# Designing a minibinder for a bacterial RES domain-containing protein

The target is a bacterial RES domain-containing protein.

Target sequence: MRTVWRITTARFAETAFSGEGARLYGGRWNPKGWEVVYTAESQSLALLELMVQDDPLRAHYVLIPAELPSDLRQMHIDTEQLPDNWRTIGARGALQAIGLQWLKNAQTAVLSLPSAVVPAERNYLFNPRHPDFTRITIGKPRSLQTDTRLLRNLA

Starting binder sequence: SEIEETIDQIFKVMGFSPDEKAVKEFKKWLKENPNAPTEEVMIKLEEAIAENRPPPEPGSAPMRKLKRLLRKLERLLKKAEEAASN

Backbone model:
């Protein structure tokens, strides 16, 4: 059993695992038009990823756990399998192609990758259209009161 | 105006159509509140967005563009606010 974590706004907590945000906007690992759920291996990583790269909207955020059974199949991509410049904007198309290949092959509901913020730690991406997605248990959202000084200082 | 154009760009980045209720309601509120302080305008805009769209994923290109546009809008509003005070 592994617990992973997703931050979103309270307004969208009930659909936080639909992949709609990634479908609307794209993400680091998916082009627009593809449903993907982004999670982090820990609460602190999820928060750090929000704080470091973005000046989030003035909104009420929630933190939501997801439980992965230990026997759930995952695809793993390690840093050695990525372009040398994978953490830069210039590589974004290549990363999106990697994620798209995983989505099209549809072999696993979960893709594990290094975090661009803390590469020794991992993000877990979910394909909500994969049959094994239903084996993931979505927990209760909890309010995340974020110190606005921390969010502003990272911008 | 540059303020109006920047507001349109912000809604566009977040995938709103110009005809969407949230867009029209925000623009109506802005017209009805010409003396609103910059901070209040920014809060109202961000609330309109957050109530109607999930946030972009952290580190995504749309999130960076949204960040730049919000900072640009705040600067433009503060400049207009200062001109009106003097």
């Amino acid at each position: 059993m592994r617990t992973v974590w997703r931050i979103t706004t309270a307004r969208f907590a009930e659909t936080a695992f639909s992949g709609e945000g990634a479908r609307l906007y794209g993400g680091r690992w998916n082009p627009k038009g593809w449903e993907v759920v982004y999670t982090a291996e820990s609460q602190s990583l999820a928060l750090l990823e929000l704080m470091v790269q973005d000046d989030p909207l003035r909104a009420h955020y929630v933190l939501i756990p997801a439980e992965l059974p230990s026997d759930l199949r995952q695809m793993h991509i390690d840093t050695e399998q990525l372009p040398d410049n994978w953490r830069t904007i210039g590589a974004r198309g290549a990363l999106q192609a990697i994620g798209l290949q995983w989505l099209k092959n549809a072999q696993t509901a979960v893709l594990s990758l290094p975090s661009a913020v803390v590469p020794a730690e991992r993000n877990y991406l979910f394909n909500p259209r994969h049959p094994d997605f239903t084996r993931i248990t979505i927990g209760k959202p909890r309010s995340l009161q974020t110190d606005t000084r921390l969010l502003r200082n990272l911008a | 105006s540059e303020i109006e154009e920047t507001i349109d760009q912000i809604f566009k980045v977040m995938g709103f159509s110009p005809d969407e209720k949230a867009v029209k309601e925000f623009k109506k509120w802005l017209k009805e509140n010409p003396n609103a302080p910059t901070e209040e305008v920014m809060i109202k805009l961000e609330e309109a967005i957050a109530e109607n769209r999930p946030p972009p994923e952290p580190g995504s290109a749309p999130m960076r563009k949204l960040k730049r546009l919000l900072r640009k809008l705040e600067r433009l509003l503060k400049k207009a606010e200062e001109a009106a005070s003097n």

All structures and binding outcomes described here are computational predictions, not measurements.

## The binder's loop between helices 3 and 4

The first candidate, M14K/R53W/E57Q, ranks far worse than the starting design, which remains the reference, the best design so far. In the reference, binder Met14 in helix 1 rests against target Tyr25. In the loop, binder Arg53 grazes target Phe12, Leu24 and Tyr25, while binder Glu57 forms a salt bridge with target Arg6 and contacts target Tyr38. The candidate has no reliably predicted binding mode. Added charge beside Tyr25, a bulky tryptophan or the loss of the acid could each contribute.

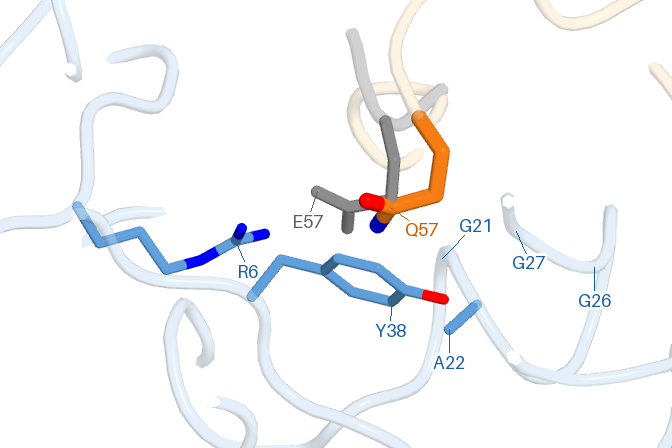
E57Q near target Arg6 and Tyr38, with the old side chain in gray, the new one in orange and target residues in blue. Each close-up shows one of several predicted models, with close polar atoms joined by dashes; the text goes by what most predictions agree on, which may be fewer bonds.

P54K/P56N is expected to reduce affinity greatly. In the reference, binder Pro54 lies against target Phe12 and Leu24 and makes a backbone hydrogen bond to target Tyr25, whose ring also meets binder Pro56. After the mutations, the binder cannot be placed with confidence. Proline supplies both a nonpolar surface and a constrained backbone, and these polar, flexible replacements probably sacrifice some of each.

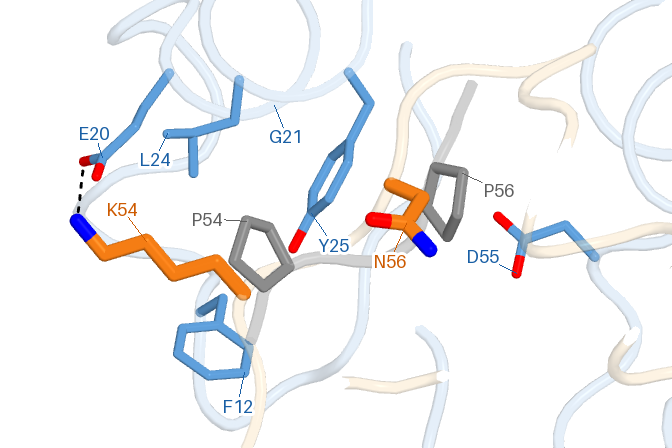
P54K/P56N with target Phe12, Leu24 and Tyr25.

With N52P, the design ranks far worse. Binder Asn52, at the end of helix 3, only brushes target Phe12, yet the mutant yields no dependable model of the complex. So slight a contact does not explain the result. Proline lacks a backbone amide hydrogen and may distort the helix end from which the loop emerges.

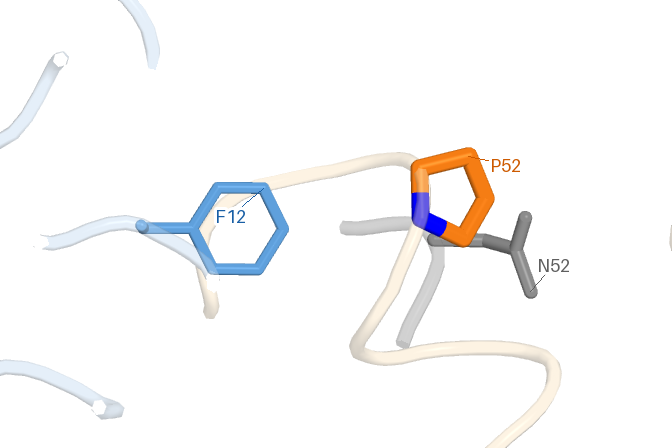
N52P beside target Phe12.

The single mutation E57P ranks better and becomes the reference. Binder Pro57 gives up the salt bridge to target Arg6, keeps the contact with Tyr38 and settles against target Gly21, Ala22, Gly26 and Gly27. Binder Met14 gains a backbone hydrogen bond to target Tyr25 as binder Pro54 loses its own, and binder Pro58 leaves target Leu50. Glycine and alanine leave the target backbone exposed, and a compact ring fitted against that surface appears to be worth more than the salt bridge.

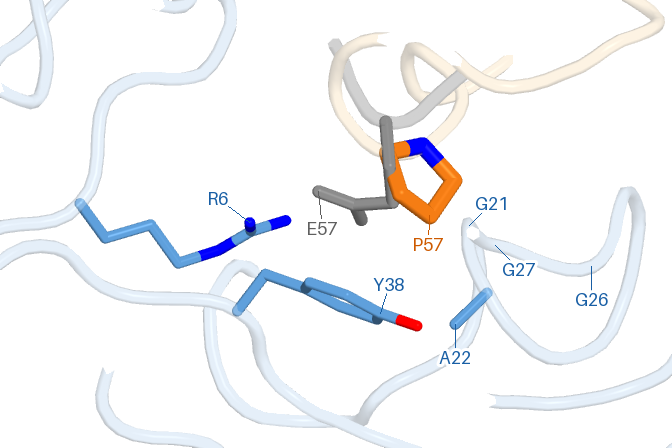
E57P among target Arg6, Gly21, Ala22, Gly26, Gly27 and Tyr38.

## From the loop into helix 4

Affinity is expected to fall with I49L/G59S. In helix 3, binder Ile49 contacts target Leu57, whereas Leu49 finds no lasting partner. In the loop, the backbone of binder Gly59 hydrogen-bonds to target Asp54 and Arg92, but that of Ser59 bonds to target Arg28 instead. Nearby contacts also shift, and binder Met14 loses its bond to target Tyr25. Either the altered hydrophobic shape or the loss of glycine's backbone freedom could be responsible.

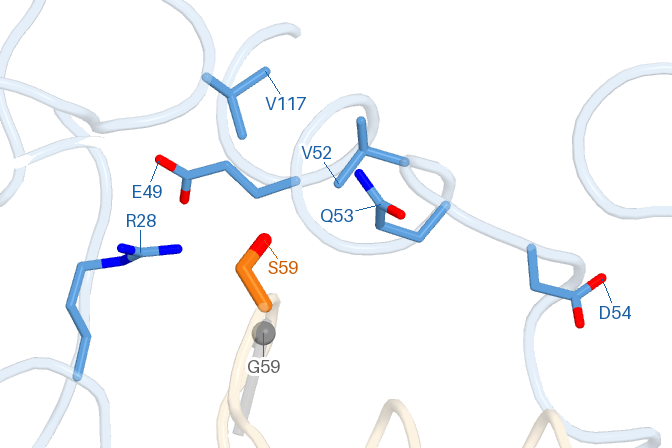
G59S with target Arg28, Gln53 and Asp54.

P58Y also ranks worse than the reference. Binder Pro58 touches target Glu49, and the larger tyrosine additionally reaches target Gln53 and Val117. In helix 4, binder Met63, Leu66 and Leu70 now meet target Pro56, while binder Lys67 loses target Asp55. The extra contacts bring no predicted benefit, perhaps because the aromatic ring displaces the helix or the loop loses rigidity.

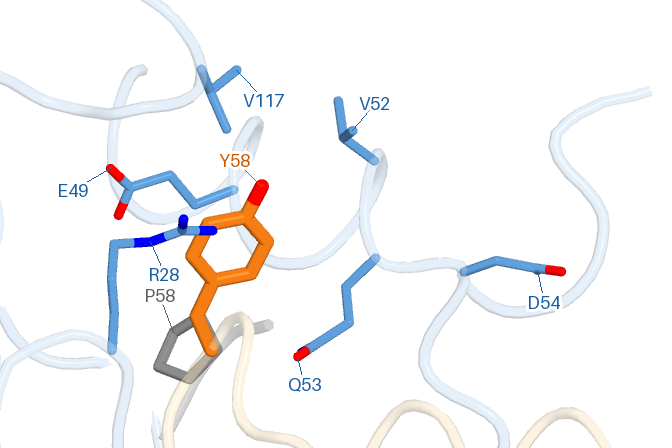
P58Y with target Glu49, Gln53 and Val117.

P57K is expected to reduce affinity sharply. Binder Pro57 fits against target Gly21, Ala22, Gly26, Gly27 and Tyr38, but with lysine no convincing complex emerges. Length alone is an unlikely cause, since the original glutamate is accommodated. Lysine probably forfeits the ring's fit while also bringing positive charge near target Arg6.

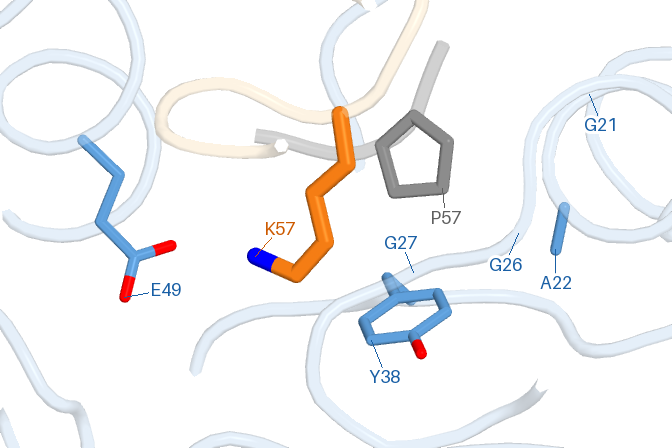
P57K with target Gly21, Ala22, Gly26, Gly27 and Tyr38.

The combination E51S/P56K/M63L ranks worse. At the end of helix 3, binder Ser51 touches target Arg11 but lacks the backbone hydrogen bond made by Glu51. Binder Lys56 still meets target Tyr25, and the contact at binder position 63 moves from target Asp54 to Asp55. Tyr25 loses its bond to binder Met14 and its contact with binder Pro62, and binder Pro57 slips off target Gly26. This suggests a less well seated loop, although no one mutation can be blamed.

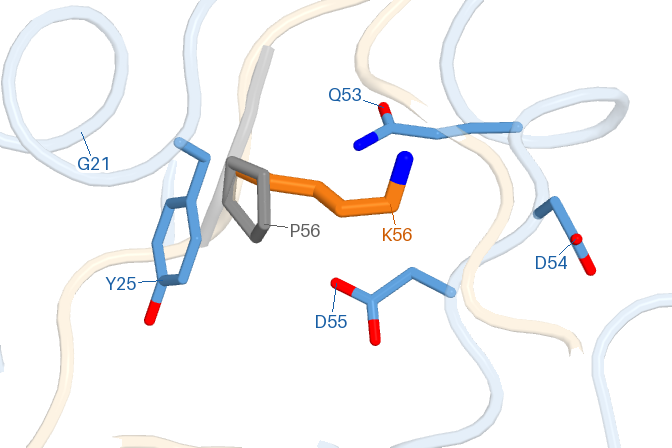
P56K with target Gly21, Tyr25 and Asp55.

A61E ranks about the same, so the reference is retained. Binder Ala61, at the start of helix 4, lightly touches target Arg92, whereas Glu61 lies against target Ile89. An acid might seem suited to the nearby arginine, but no salt bridge appears.

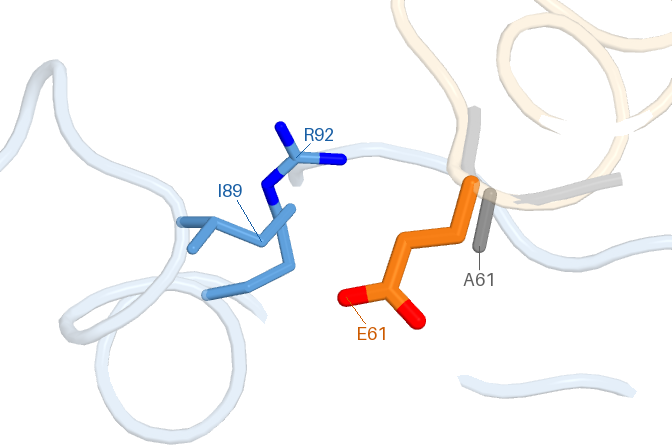
A61E near target Ile89 and Arg92.

P55Q/P62V is expected to enhance affinity, and both mutations are carried forward. Binder Pro55 rests on target Thr9, while Gln55 only skims target Thr8, Thr9, Gly21, Leu50 and Tyr61. Binder Val62 preserves the nonpolar contact with target Tyr25. Elsewhere, binder Met42, Glu51 and Pro58 gain contacts with target Arg58, Arg11 and Tyr38, respectively. Releasing these prolines may let the binder settle more closely, though their separate effects are unknown.

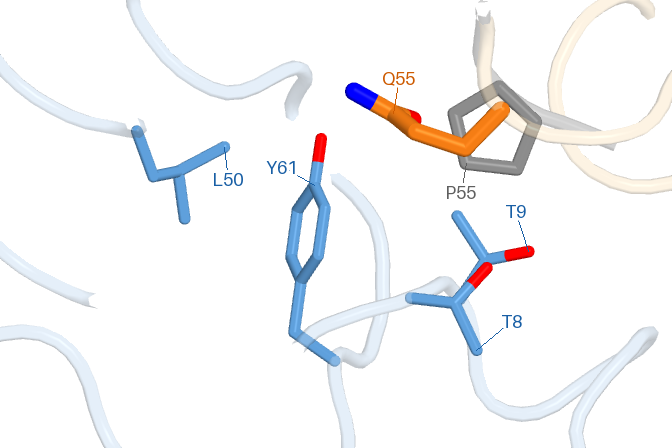
P55Q with target Thr8, Thr9, Leu50 and Tyr61.

Against this new reference, R53K/P57H/K67E ranks far worse, and its placement on the target is uncertain. The mutations alter binder Arg53, which grazes target Phe12 and Tyr25, remove the closely fitted binder Pro57, and reverse the charge of binder Lys67. That lysine contacts target Asp54 and Asp55 and hydrogen-bonds to the backbone of the latter. A bulkier ring at position 57 and an acid facing aspartates are both plausible liabilities.

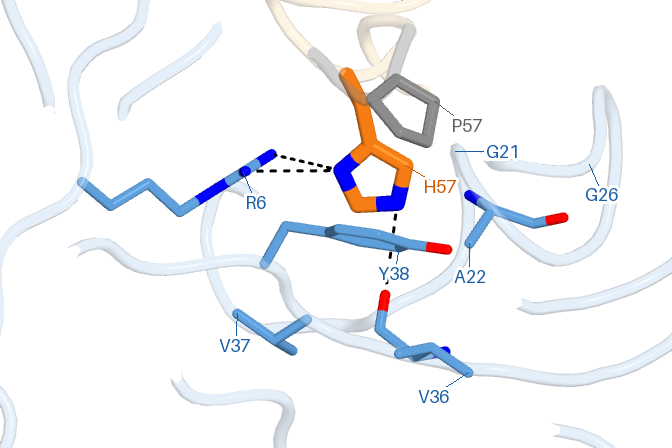
P57H with target Arg6, Gly21, Ala22, Gly26 and Tyr38.

## Helix 3 and the target's Arg11 and Arg58

I43T/E51D/E82A leaves expected affinity essentially unchanged and is not retained. Binder position 43 barely reaches target Arg58 as either isoleucine or threonine, and binder position 82 in helix 4 has no persistent target contact. The shorter binder Asp51 loses the backbone hydrogen bond and close contact of Glu51 with target Arg11, only brushing Arg11 and Phe12. Either that interaction is dispensable or the other mutations offset its loss.

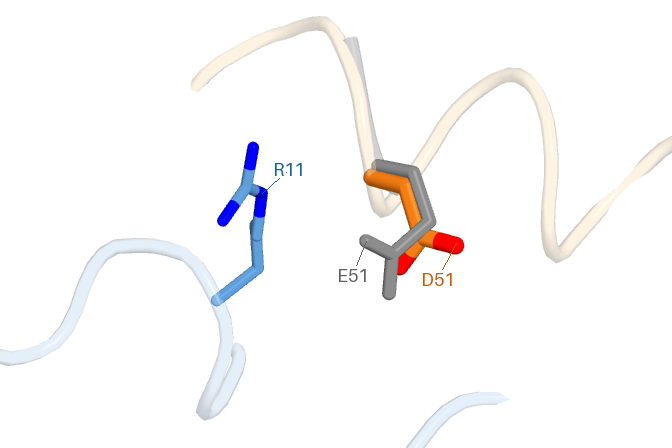
E51D beside target Arg11.

A worse ranking follows from E39Q/I43V/P54V. Neutral binder Gln39 loses the salt bridge that Glu39 makes with target Arg58. Binder Val43 moves against that arginine, but binder Met42 loses it. In the loop, binder Val54 keeps the contacts of Pro54 with target Phe12, Glu20 and Gly21, loses Leu24 and adds a backbone hydrogen bond to Tyr25. The missing charge pair and the missing proline are both possible causes.

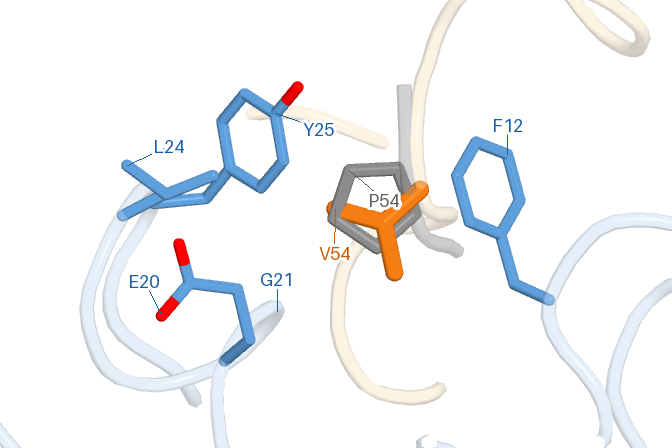
P54V with target Phe12, Glu20, Gly21, Leu24 and Tyr25.

S17K/I43T/A61E ranks better, and all three mutations enter the reference. Binder position 17, in the loop after helix 1, has no stable target contact before or after. Binder Thr43 and Glu61 remain at the margins of target Arg58 and Arg92, like the residues they replace. The contacts do not explain the gain. I43T and A61E each appear in earlier neutral candidates, but S17K is never tested alone and cannot be given the credit.

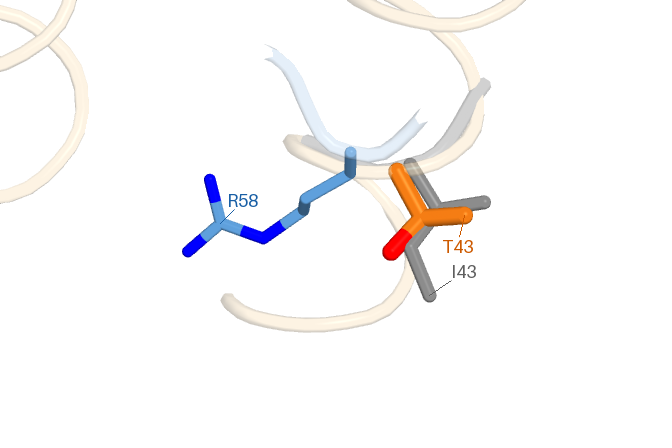
I43T beside target Arg58.

## The turn near the target's Asp54 and Arg92

G59N/K67E is expected to reduce affinity substantially. Binder Asn59 lacks the backbone hydrogen bonds of Gly59 to target Asp54 and Arg92, making only glancing contacts around target Arg28 and Gln53. Binder Glu67 stays against target Asp55, now like charge against like, and also meets Gln53 and Pro56. Binder Met42, Met63 and Arg64 lose their contacts with target Arg58, Asp54 and Ile89, respectively. A reshaped turn and charge repulsion may both play a part.

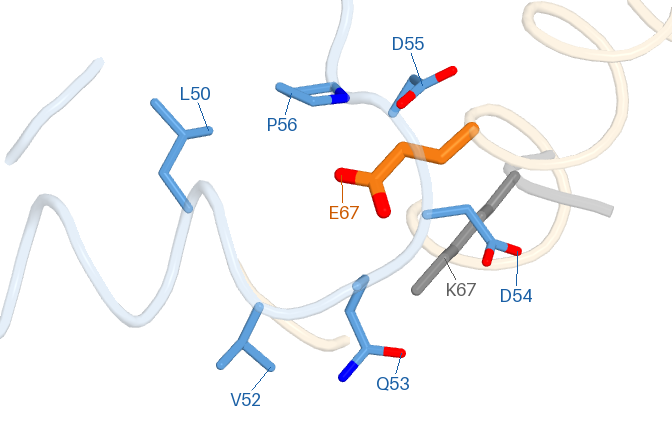
K67E with target Gln53, Asp54, Asp55 and Pro56.

S60N ranks worse. In the loop, binder Ser60 lightly touches target Gly26, Gly27 and Arg92, whereas Asn60 hydrogen-bonds to the backbone of target Tyr25 and Gly26. However, binder Met14 loses its packing against Tyr25, binder Glu39 and Met42 lose their interactions with target Arg58, and binder Arg64 approaches the like-charged target Arg92. The new bonds apparently come at the price of shifting the binder as a whole.

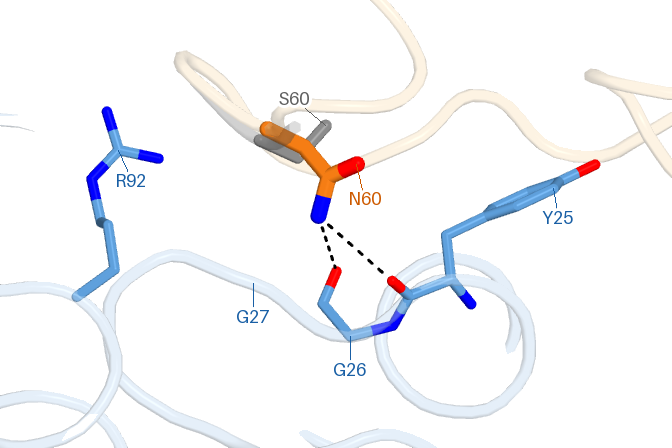
S60N with target Tyr25, Gly26, Gly27 and Arg92.

## The assembled complex

The best design carries S17K/I43T/P55Q/E57P/A61E/P62V. It ranks far better than the starting design, and its interface is predicted with confidence.

Final binder sequence: SEIEETIDQIFKVMGFKPDEKAVKEFKKWLKENPNAPTEEVMTKLEEAIAENRPQPPPGSEVMRKLKRLLRKLERLLKKAEEAASN

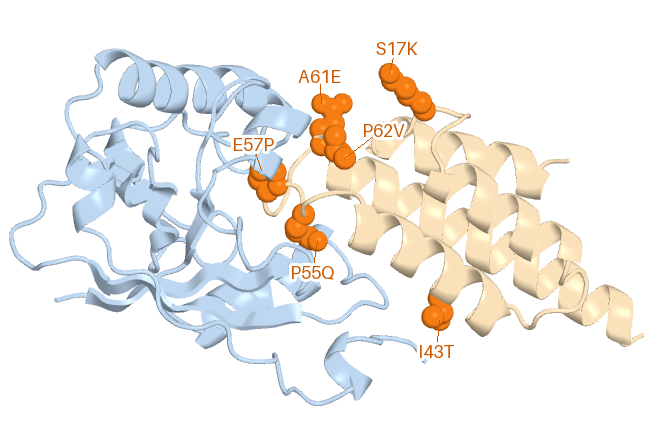
The whole final complex, with the target in pale blue, the binder in pale orange and side chains that differ from the start as orange spheres.

## What this target wants from a binder

The predictions favor a compact loop fitted against the target's Gly21 to Gly27 segment and Tyr38. Proline at binder position 57 is the clearest gain, and Pro58 is preferred to tyrosine. Candidates that replace binder Pro54, Pro56 or Gly59 all rank worse, although always with other mutations present. Binder Gly59 offers backbone hydrogen bonds to target Asp54 and Arg92, and the small Ser60 is preferred to asparagine. Target Tyr25 is best served by nonpolar neighbors, here binder Met14, Pro56 and Val62.

Around the loop, the models favor complementary charge. Binder Glu39, Glu46 and Glu74 form salt bridges with target Arg58, with binder Met42 alongside. Binder Lys67 and Arg71 face target Asp55, while binder Glu51 meets target Arg11, apparently with more room for variation.

The predictions argue against proline at binder position 52, lysine at 57 and larger side chains in the turn from 58 to 60, and less directly against an acid at 67. They favor new contacts only where the loop and its flanking helices stay well seated.